Side-chain swaps in a nanobody against a DrsE family protein

The nanobody covers a largely polar surface of a DrsE family protein from Verrucomicrobiota, where helices meet strands and loops that expose both charged side chains and backbone. All structures and binding effects described here are predicted by computation, and none is measured in a laboratory.

Target sequence: MQSVLIVITQGKEAFQRVHSLFHMSQVLAQQEETQVELLFLGPGVEWLRSNQRSSPLVAESLDQLRRTGIDIVACEVSLEAFGVEENKMLPARKVKGAVEMRKLIGQGFTVLSF

Starting nanobody: QVQLQESGGGLVQPGGSLRLSCAASGFTLSEYAMYWVRQAPEKGLEWVSTITARVGSTYYKDSVKGRFTVSRDNAKNTLYLQMNSLKPEDAAQYYCAKPGLPNDLSLLPRSSRGQGTQVTVSS

The two are predicted to dock like this:
Amino acid sequence: MQSVLIVITQGKEAFQRVHSLFHMSQVLAQQEETQVELLFLGPGVEWLRSNQRSSPLVAESLDQLRRTGIDIVACEVSLEAFGVEENKMLPARKVKGAVEMRKLIGQGFTVLSF
Amino acid sequence: QVQLQESGGGLVQPGGSLRLSCAASGFTLSEYAMYWVRQAPEKGLEWVSTITARVGSTYYKDSVKGRFTVSRDNAKNTLYLQMNSLKPEDAAQYYCAKPGLPNDLSLLPRSSRGQGTQVTVSS
């Protein structure tokens, strides 16, 4: 079992790069014996705003990732710091980012930060 | 050595309920994302539901959201699909599948799923 935590820290200014990361994550999750979790951290939580012009496209991309078994996760502290309100947020499991990372590292996850 | 065996299908009237089971052997079910797919006679495989590894976050096709619930029992190494408010369009052969859900479900390996269980909905 290969376990990968992908941490997205880049905001929407890097749209093409992060869009490529969604595709990469999907391809990884489609490999045999591979599991992926996607964590939005720091400025990366901006991707989860539901009230932006890009939000429907992002929502569709995240739905595809969820279908492949990727858990979509966001840091609570980052959401608060960037003002991403729960009622204006695309679906994601909220966590304490450092606690989640420590837990997954202890479970043998390879952490890739972008 | 890895095996999946679906059961619990049957004939039900519209509005009825069924609970499908997927017994897994040769691997620990909770370490993998698992999913339910279905196939109607003249159609290809269709994704129905996903439950993620470990945490067990659940996701559903829009047309079954609110009616179907995927779950697992780790002690029994068994995946479930509770289907309520069944409609004629839900009639299909249902399969549970081990991870690696391809974009094109026609590429889903047979080794990654069981033989399936038939759900028939008729008035």

Numbering is sequential along each chain and follows no antibody scheme. Residues belong to the binder unless marked as the target's. Each variant is compared with its parent sequence, the best design at that point.

The first variant combines E31S in CDR1 with L101N in CDR3. E31 grazes target M1 and Q35, and L101 grazes target Q30. The predicted binding outcome, relative to the starting sequence, is a gain, and both swaps are kept. N101 packs against target Q30 and hydrogen-bonds to it, P102 settles on target R67 and T68, and S31 only brushes target M1. Pairing two amides may help here, although neither swap is tested alone.

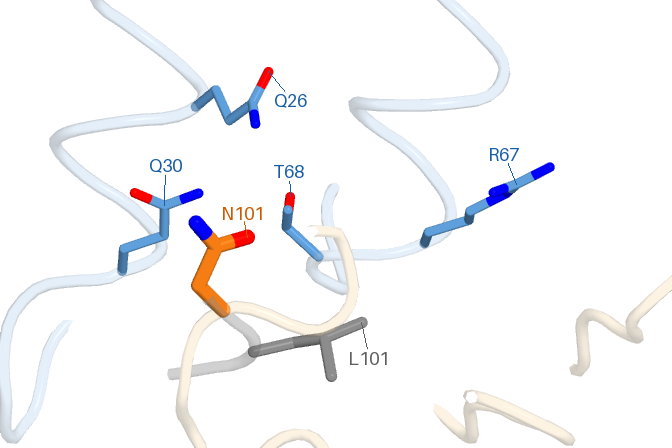
L101N is shown with the old side chain in gray, the new one in orange, and target Q26, Q30, R67 and T68 in blue. Only one of the repeated predictions is pictured each time, with dashes for its possible hydrogen bonds; the discussion ignores those that don't recur across predictions.

R54F in CDR2 comes with N101S. R54 forms salt bridges with target E37 and D71 and hydrogen bonds with target Q35 and Q107, while N101 bonds to target Q30. Predicted affinity after these swaps stands far below that of the parent sequence. No reliable pose emerges. Phenylalanine cannot replace the arginine's charge or hydrogen bonds, which is a likely cause, though N101S may contribute.

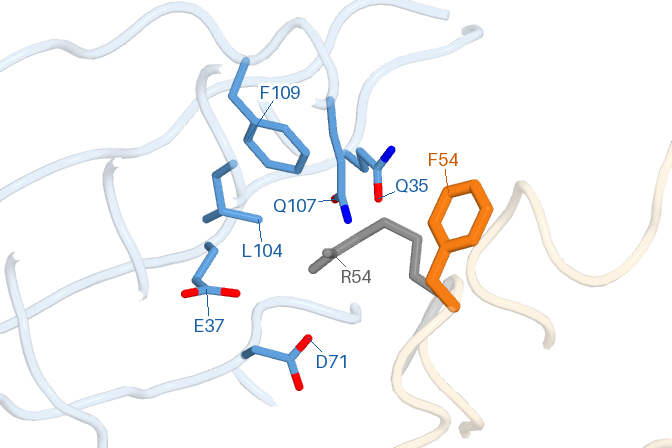
R54F is overlaid on the parent's pose near target Q35, E37, D71 and Q107.

S31R and P102S change a serine that brushes target M1 and a proline resting on target R67 and T68. The pair is best read as neutral for predicted binding and is not kept. R31 packs against target M1, but S102 only skims target Q30, and R54 and N101 lose some contacts. The gains and losses may cancel.

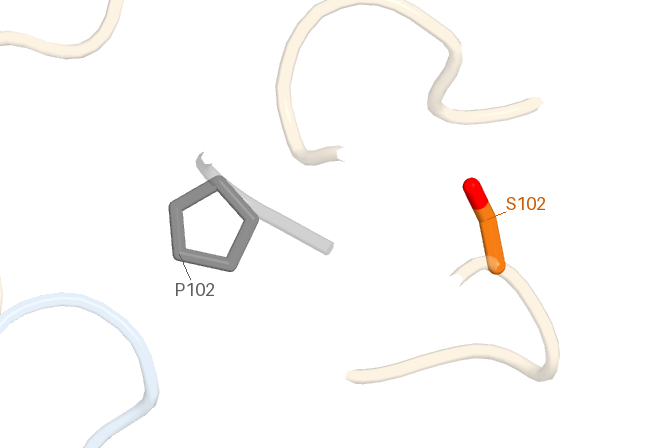
P102S is shown with the parent binder overlaid on the new pose.

V55L and N103L replace a valine lying against target R93 and an asparagine loosely touching target Q26, Q64, R67 and T68. Modelled against the target, this variant gains affinity and becomes the parent sequence. L55 packs against target D71 and R93, and its backbone hydrogen-bonds to that aspartate. L103 lies on target Q26 and Q30. R54 loses its bond to target Q107 but gains a salt bridge with target E100. Either leucine may help by covering the carbon portions of polar side chains.

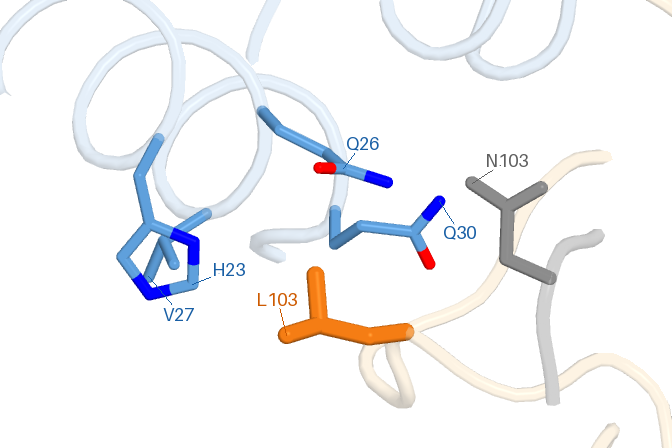
N103L appears beside target H23, Q26, V27 and Q30, with the parent binder overlaid on the new pose.

N101L and P102S alter neighbors that now barely reach target Q30. Carrying both, the nanobody is expected to bind more weakly than the parent sequence. L101 packs against target Q31, while S102 stays marginal. These contacts do not explain the loss.

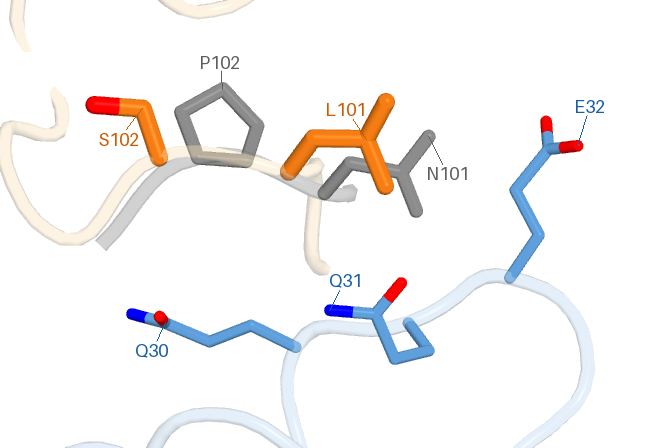
N101L and P102S are shown with target Q30, Q31 and E32.

T50I is paired with L103M. T50 rests on target R67 and hydrogen-bonds to its backbone, and L103 covers target Q26 and Q30. The computed binding outcome against the parent sequence is a large loss. I50 keeps the packing but has no hydroxyl for the bond, and M103 finds no stable contact. Y35 shifts its hydrogen bond from the backbone of target T68 to that of target R67. Both the missing hydroxyl and the lost leucine packing could be responsible.

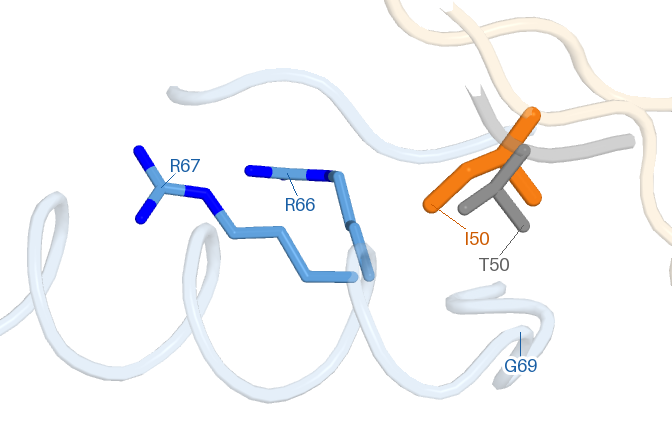
T50I is shown with target R66, R67 and G69.

T58A in CDR2 and P99G in CDR3 change residues with no lasting target contact. Predicted affinity afterward stands above that of the parent sequence, and both swaps are carried forward. Neither new residue engages the target, but N101 now packs against target Q30, and L103 against target Q64 and R67. The benefit is probably indirect, perhaps because glycine lets CDR3 settle closer, though T58A could also matter.

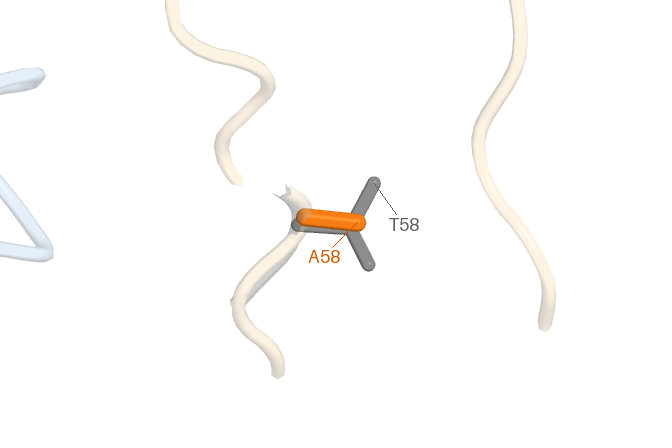
T58A is shown with no target residue near enough to draw.

N101L and P102G replace residues packed against target Q30 and T68, respectively. The pair amounts to a neutral change in modelled binding, and the parent sequence stays. Both new residues merely graze target Q30, which suggests that close packing at these positions is dispensable.

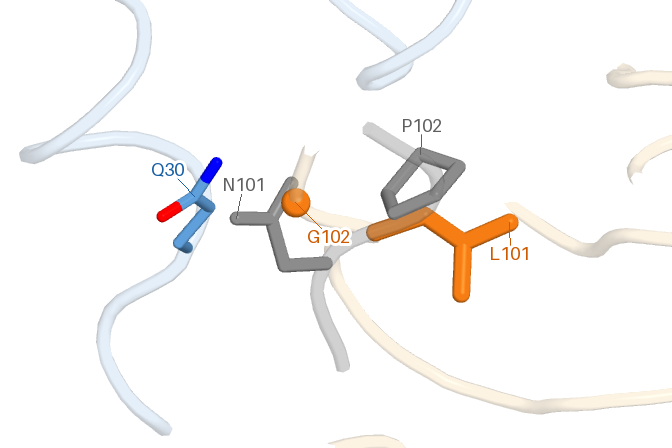
N101L and P102G appear beside target Q30, with the parent binder overlaid on the new pose.

Y32Q accompanies L55V. Y32 lies against target M1 and E33 and hydrogen-bonds to the latter, while L55 spans target D71 and R93. Against the target, this variant shows a predicted loss in affinity. Q32 barely reaches the tyrosine's partners, and V55 retains only packing on target D71. The salt bridges from K98 to target E33 and from R54 to target E100 also disappear, so the larger side chains may help position their neighbors.

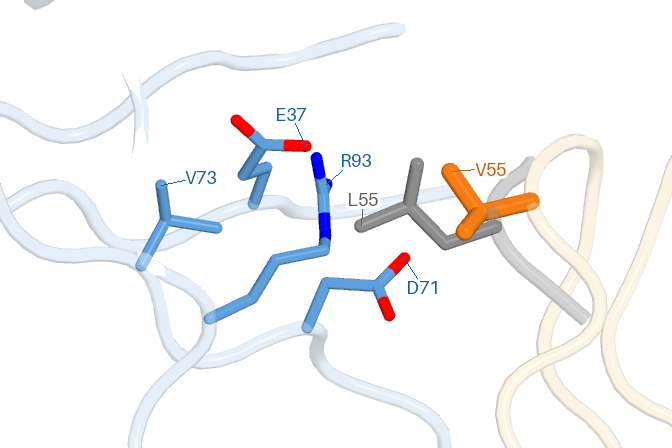
L55V is shown with target E37, D71, V73 and R93.

Y32R and P102T change the tyrosine on target M1 and E33 and the proline on target T68. With these swaps, the nanobody is predicted to be a weaker binder than the parent sequence. R32 forms a salt bridge with target E32 instead, T102 skims target Q30, and K98 loses target E33. The new charge pair apparently does not repay the contacts given up.

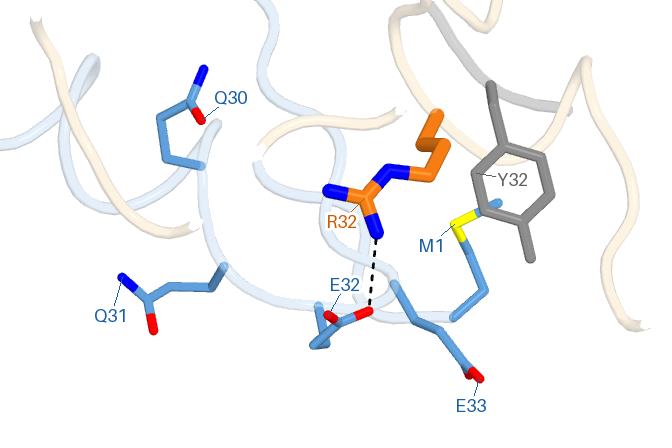
Y32R is shown with target M1, E32 and E33.

Y35W and S57N alter two hydroxyl-bearing residues. Y35 sits on target T68 and hydrogen-bonds to its backbone, and S57 bonds to target D71. Compared with the parent sequence, the modelled binding outcome is a loss. N57 preserves its bond, whereas W35 only brushes target R67 and T68. Tryptophan is the likelier cause, since its larger ring lacks the hydroxyl.

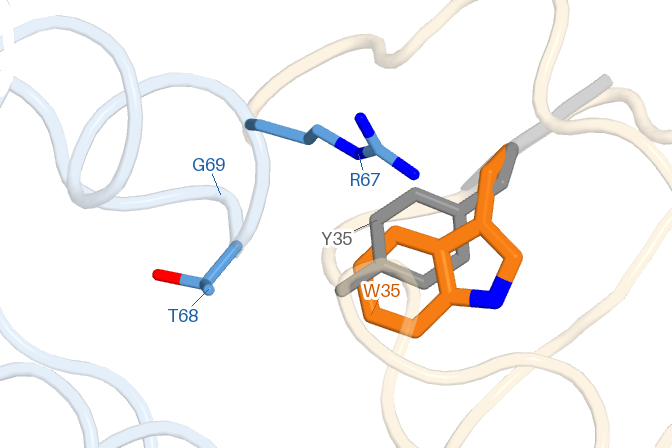
Y35W is shown with target R67, T68 and G69.

T50Y and G100N enlarge the threonine bonded to the backbone of target R67 and a glycine that grazes target Q30. Computed affinity falls far below that of the parent sequence. The binder cannot be placed with confidence, so its contacts are unknown. A tyrosine ring may be too large for a site so near the target backbone.

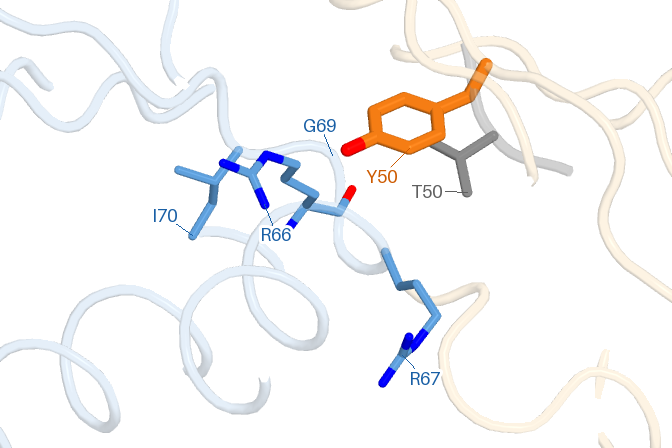
T50Y is shown with target R66, R67, G69 and I70.

Y32A and Y35P replace the CDR1 tyrosines, the first on target M1 and E33 and the second on target T68. Together they represent a large downgrade in predicted binding. Neither replacement holds a target contact. Losing the rings and their hydrogen bonds probably explains this, and proline may also distort the binder's backbone.

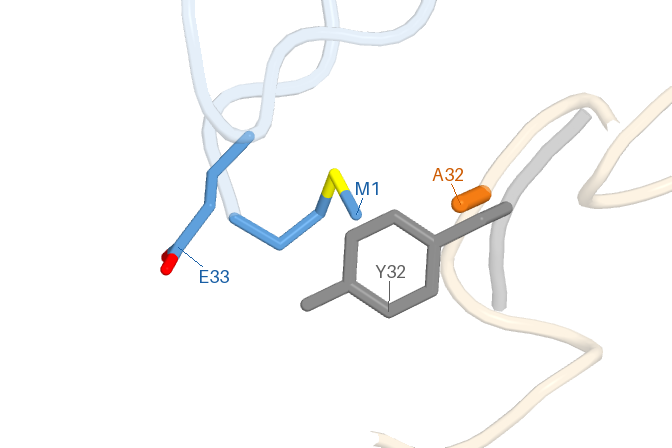
Y32A is shown with target M1 and E33.

Y35F is combined with R54K. Y35 bonds to the backbone of target T68, while R54 pairs with target E37 and E100 and lies against target L104 and F109. The variant registers a large loss in computed affinity. F35 keeps its packing without the hydrogen bond, and K54 keeps the salt bridges but loses target F109. T50 also stops packing on target R67. Preserving a ring and a charge seems insufficient, so the hydroxyl, the arginine's broad, flat tip, or both probably matter.

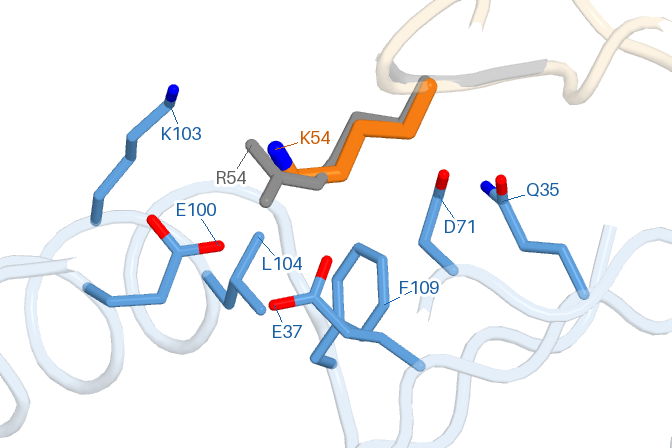
R54K is shown with target E37, E100, K103, L104 and F109.

Y32L and K98R change the residues that hold target E33 by a hydrogen bond and a salt bridge, respectively. Carrying them, the nanobody is expected to bind less tightly than the parent sequence. L32 still packs against target M1 and E33, and R98 maintains the salt bridge. The missing tyrosine hydrogen bond is a plausible cause, although K98R may share the cost.

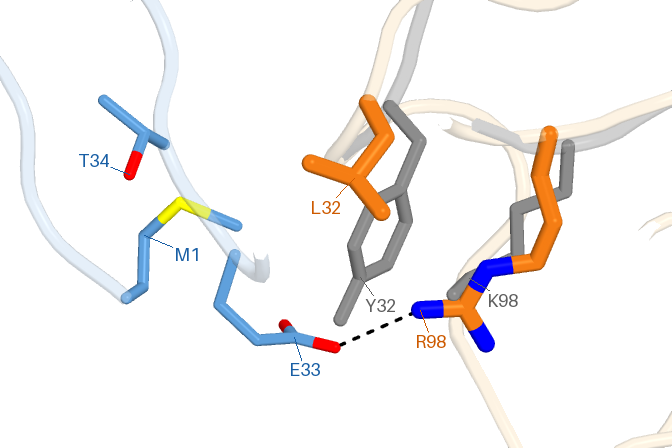
Y32L and K98R are shown with target M1, E33 and T34.

A33T and Y59E replace an alanine lightly touching target T68 and G69 and a tyrosine resting on target R66. The predicted binding outcome, relative to the parent sequence, is a large loss. No dependable pose is found. Threonine may crowd the target loop, or glutamate may fail to replace the ring's packing despite complementing the arginine's charge.

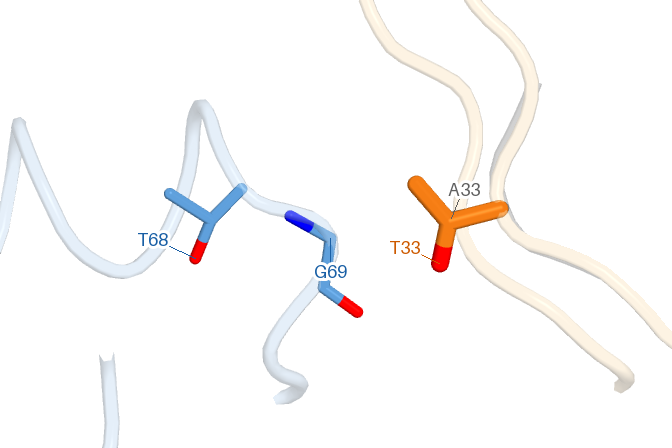
A33T is overlaid on the parent's pose beside target T68 and G69.

Y35K and S57G change the residues hydrogen-bonded to target T68 and D71. Modelled affinity after these swaps sits below that of the parent sequence. Neither new residue keeps a steady contact, and P102 and L103 lose packing around target R67 and T68. A new salt bridge from D62 to target R67 apparently does not make up the difference.

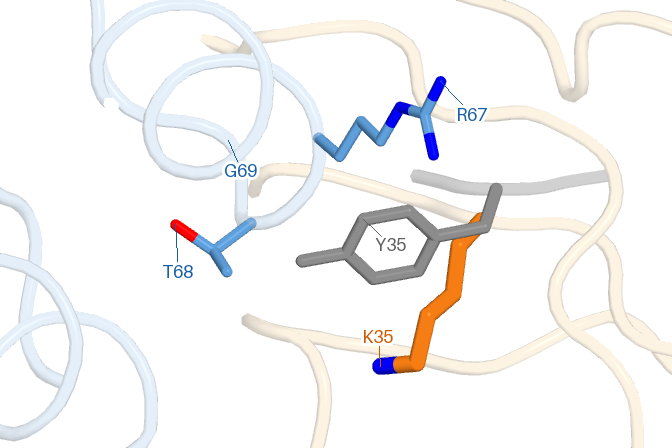
Y35K is shown with target R67, T68 and G69.

S31P and S57R replace one serine that brushes target M1 and another bonded to target D71. The pair counts as a major downgrade to predicted binding. P31 packs against target M1, and A53 and R54 gain backbone hydrogen bonds, but R57 loses the serine's bond and lies close to target R93. Repulsion between these arginines is a likely contributor.

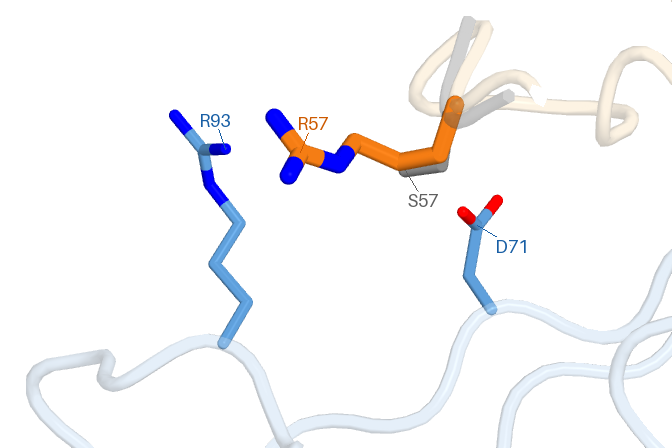
S57R is shown with target D71 and R93.

T50E and K98Y change the threonine bonded to the backbone of target R67 and the lysine paired with target E33. Modelled against the target, this variant suffers a large loss in affinity. It yields no trustworthy pose. Charged glutamate cannot donate a hydrogen bond as threonine can, and tyrosine cannot form a salt bridge, so either swap could be responsible.

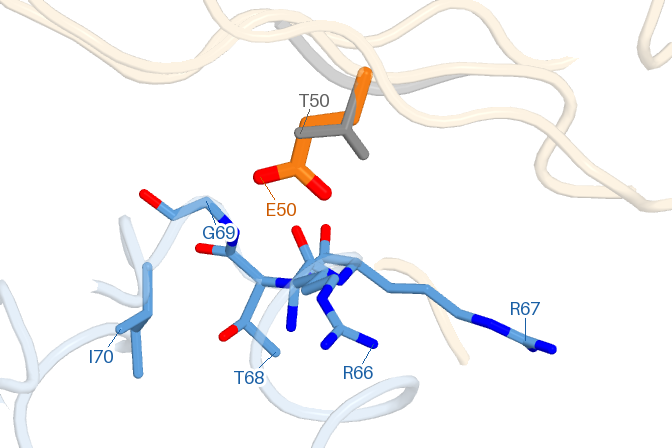
T50E is overlaid on the parent's pose near target R66, R67, T68 and G69.

The best design overall carries E31S, V55L, T58A, P99G, L101N and N103L. It is predicted to bind far better than the starting nanobody, and its interface is modelled with confidence.

Final sequence: QVQLQESGGGLVQPGGSLRLSCAASGFTLSSYAMYWVRQAPEKGLEWVSTITARLGSAYYKDSVKGRFTVSRDNAKNTLYLQMNSLKPEDAAQYYCAKGGNPLDLSLLPRSSRGQGTQVTVSS

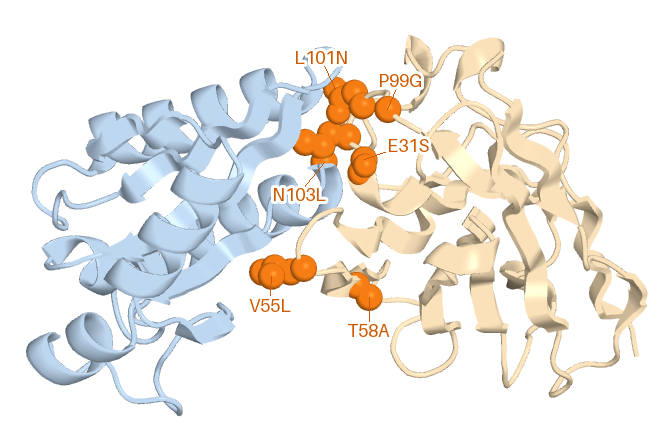
The final complex is shown with the target in pale blue, the binder in pale orange, and side chains that differ from the start as orange spheres.

The predictions favor a binder that meets the target's R66 to D71 stretch with well-placed hydroxyls. Y35 and T50 bond to the target backbone, T52 and S57 bond to target D71, and the rings of W47 and Y59 cover target R67 and R66. Elsewhere, Y32 and a positive charge at position 98 hold target E33, while R54 combines salt bridges to target E37 and E100 with packing on target L104 and F109. Leucines at binder positions 55 and 103 add favorable packing, and A58 with G99 appears to help indirectly. Binder positions 31, 101 and 102 are more tolerant, though not in every combination.

Because the swaps come in pairs, each single-position preference remains an inference. With that limit, the predictions argue against replacing the CDR1 tyrosines, T50 or R54, even with similar residues, and against placing a positive charge at binder position 57, beside target R93.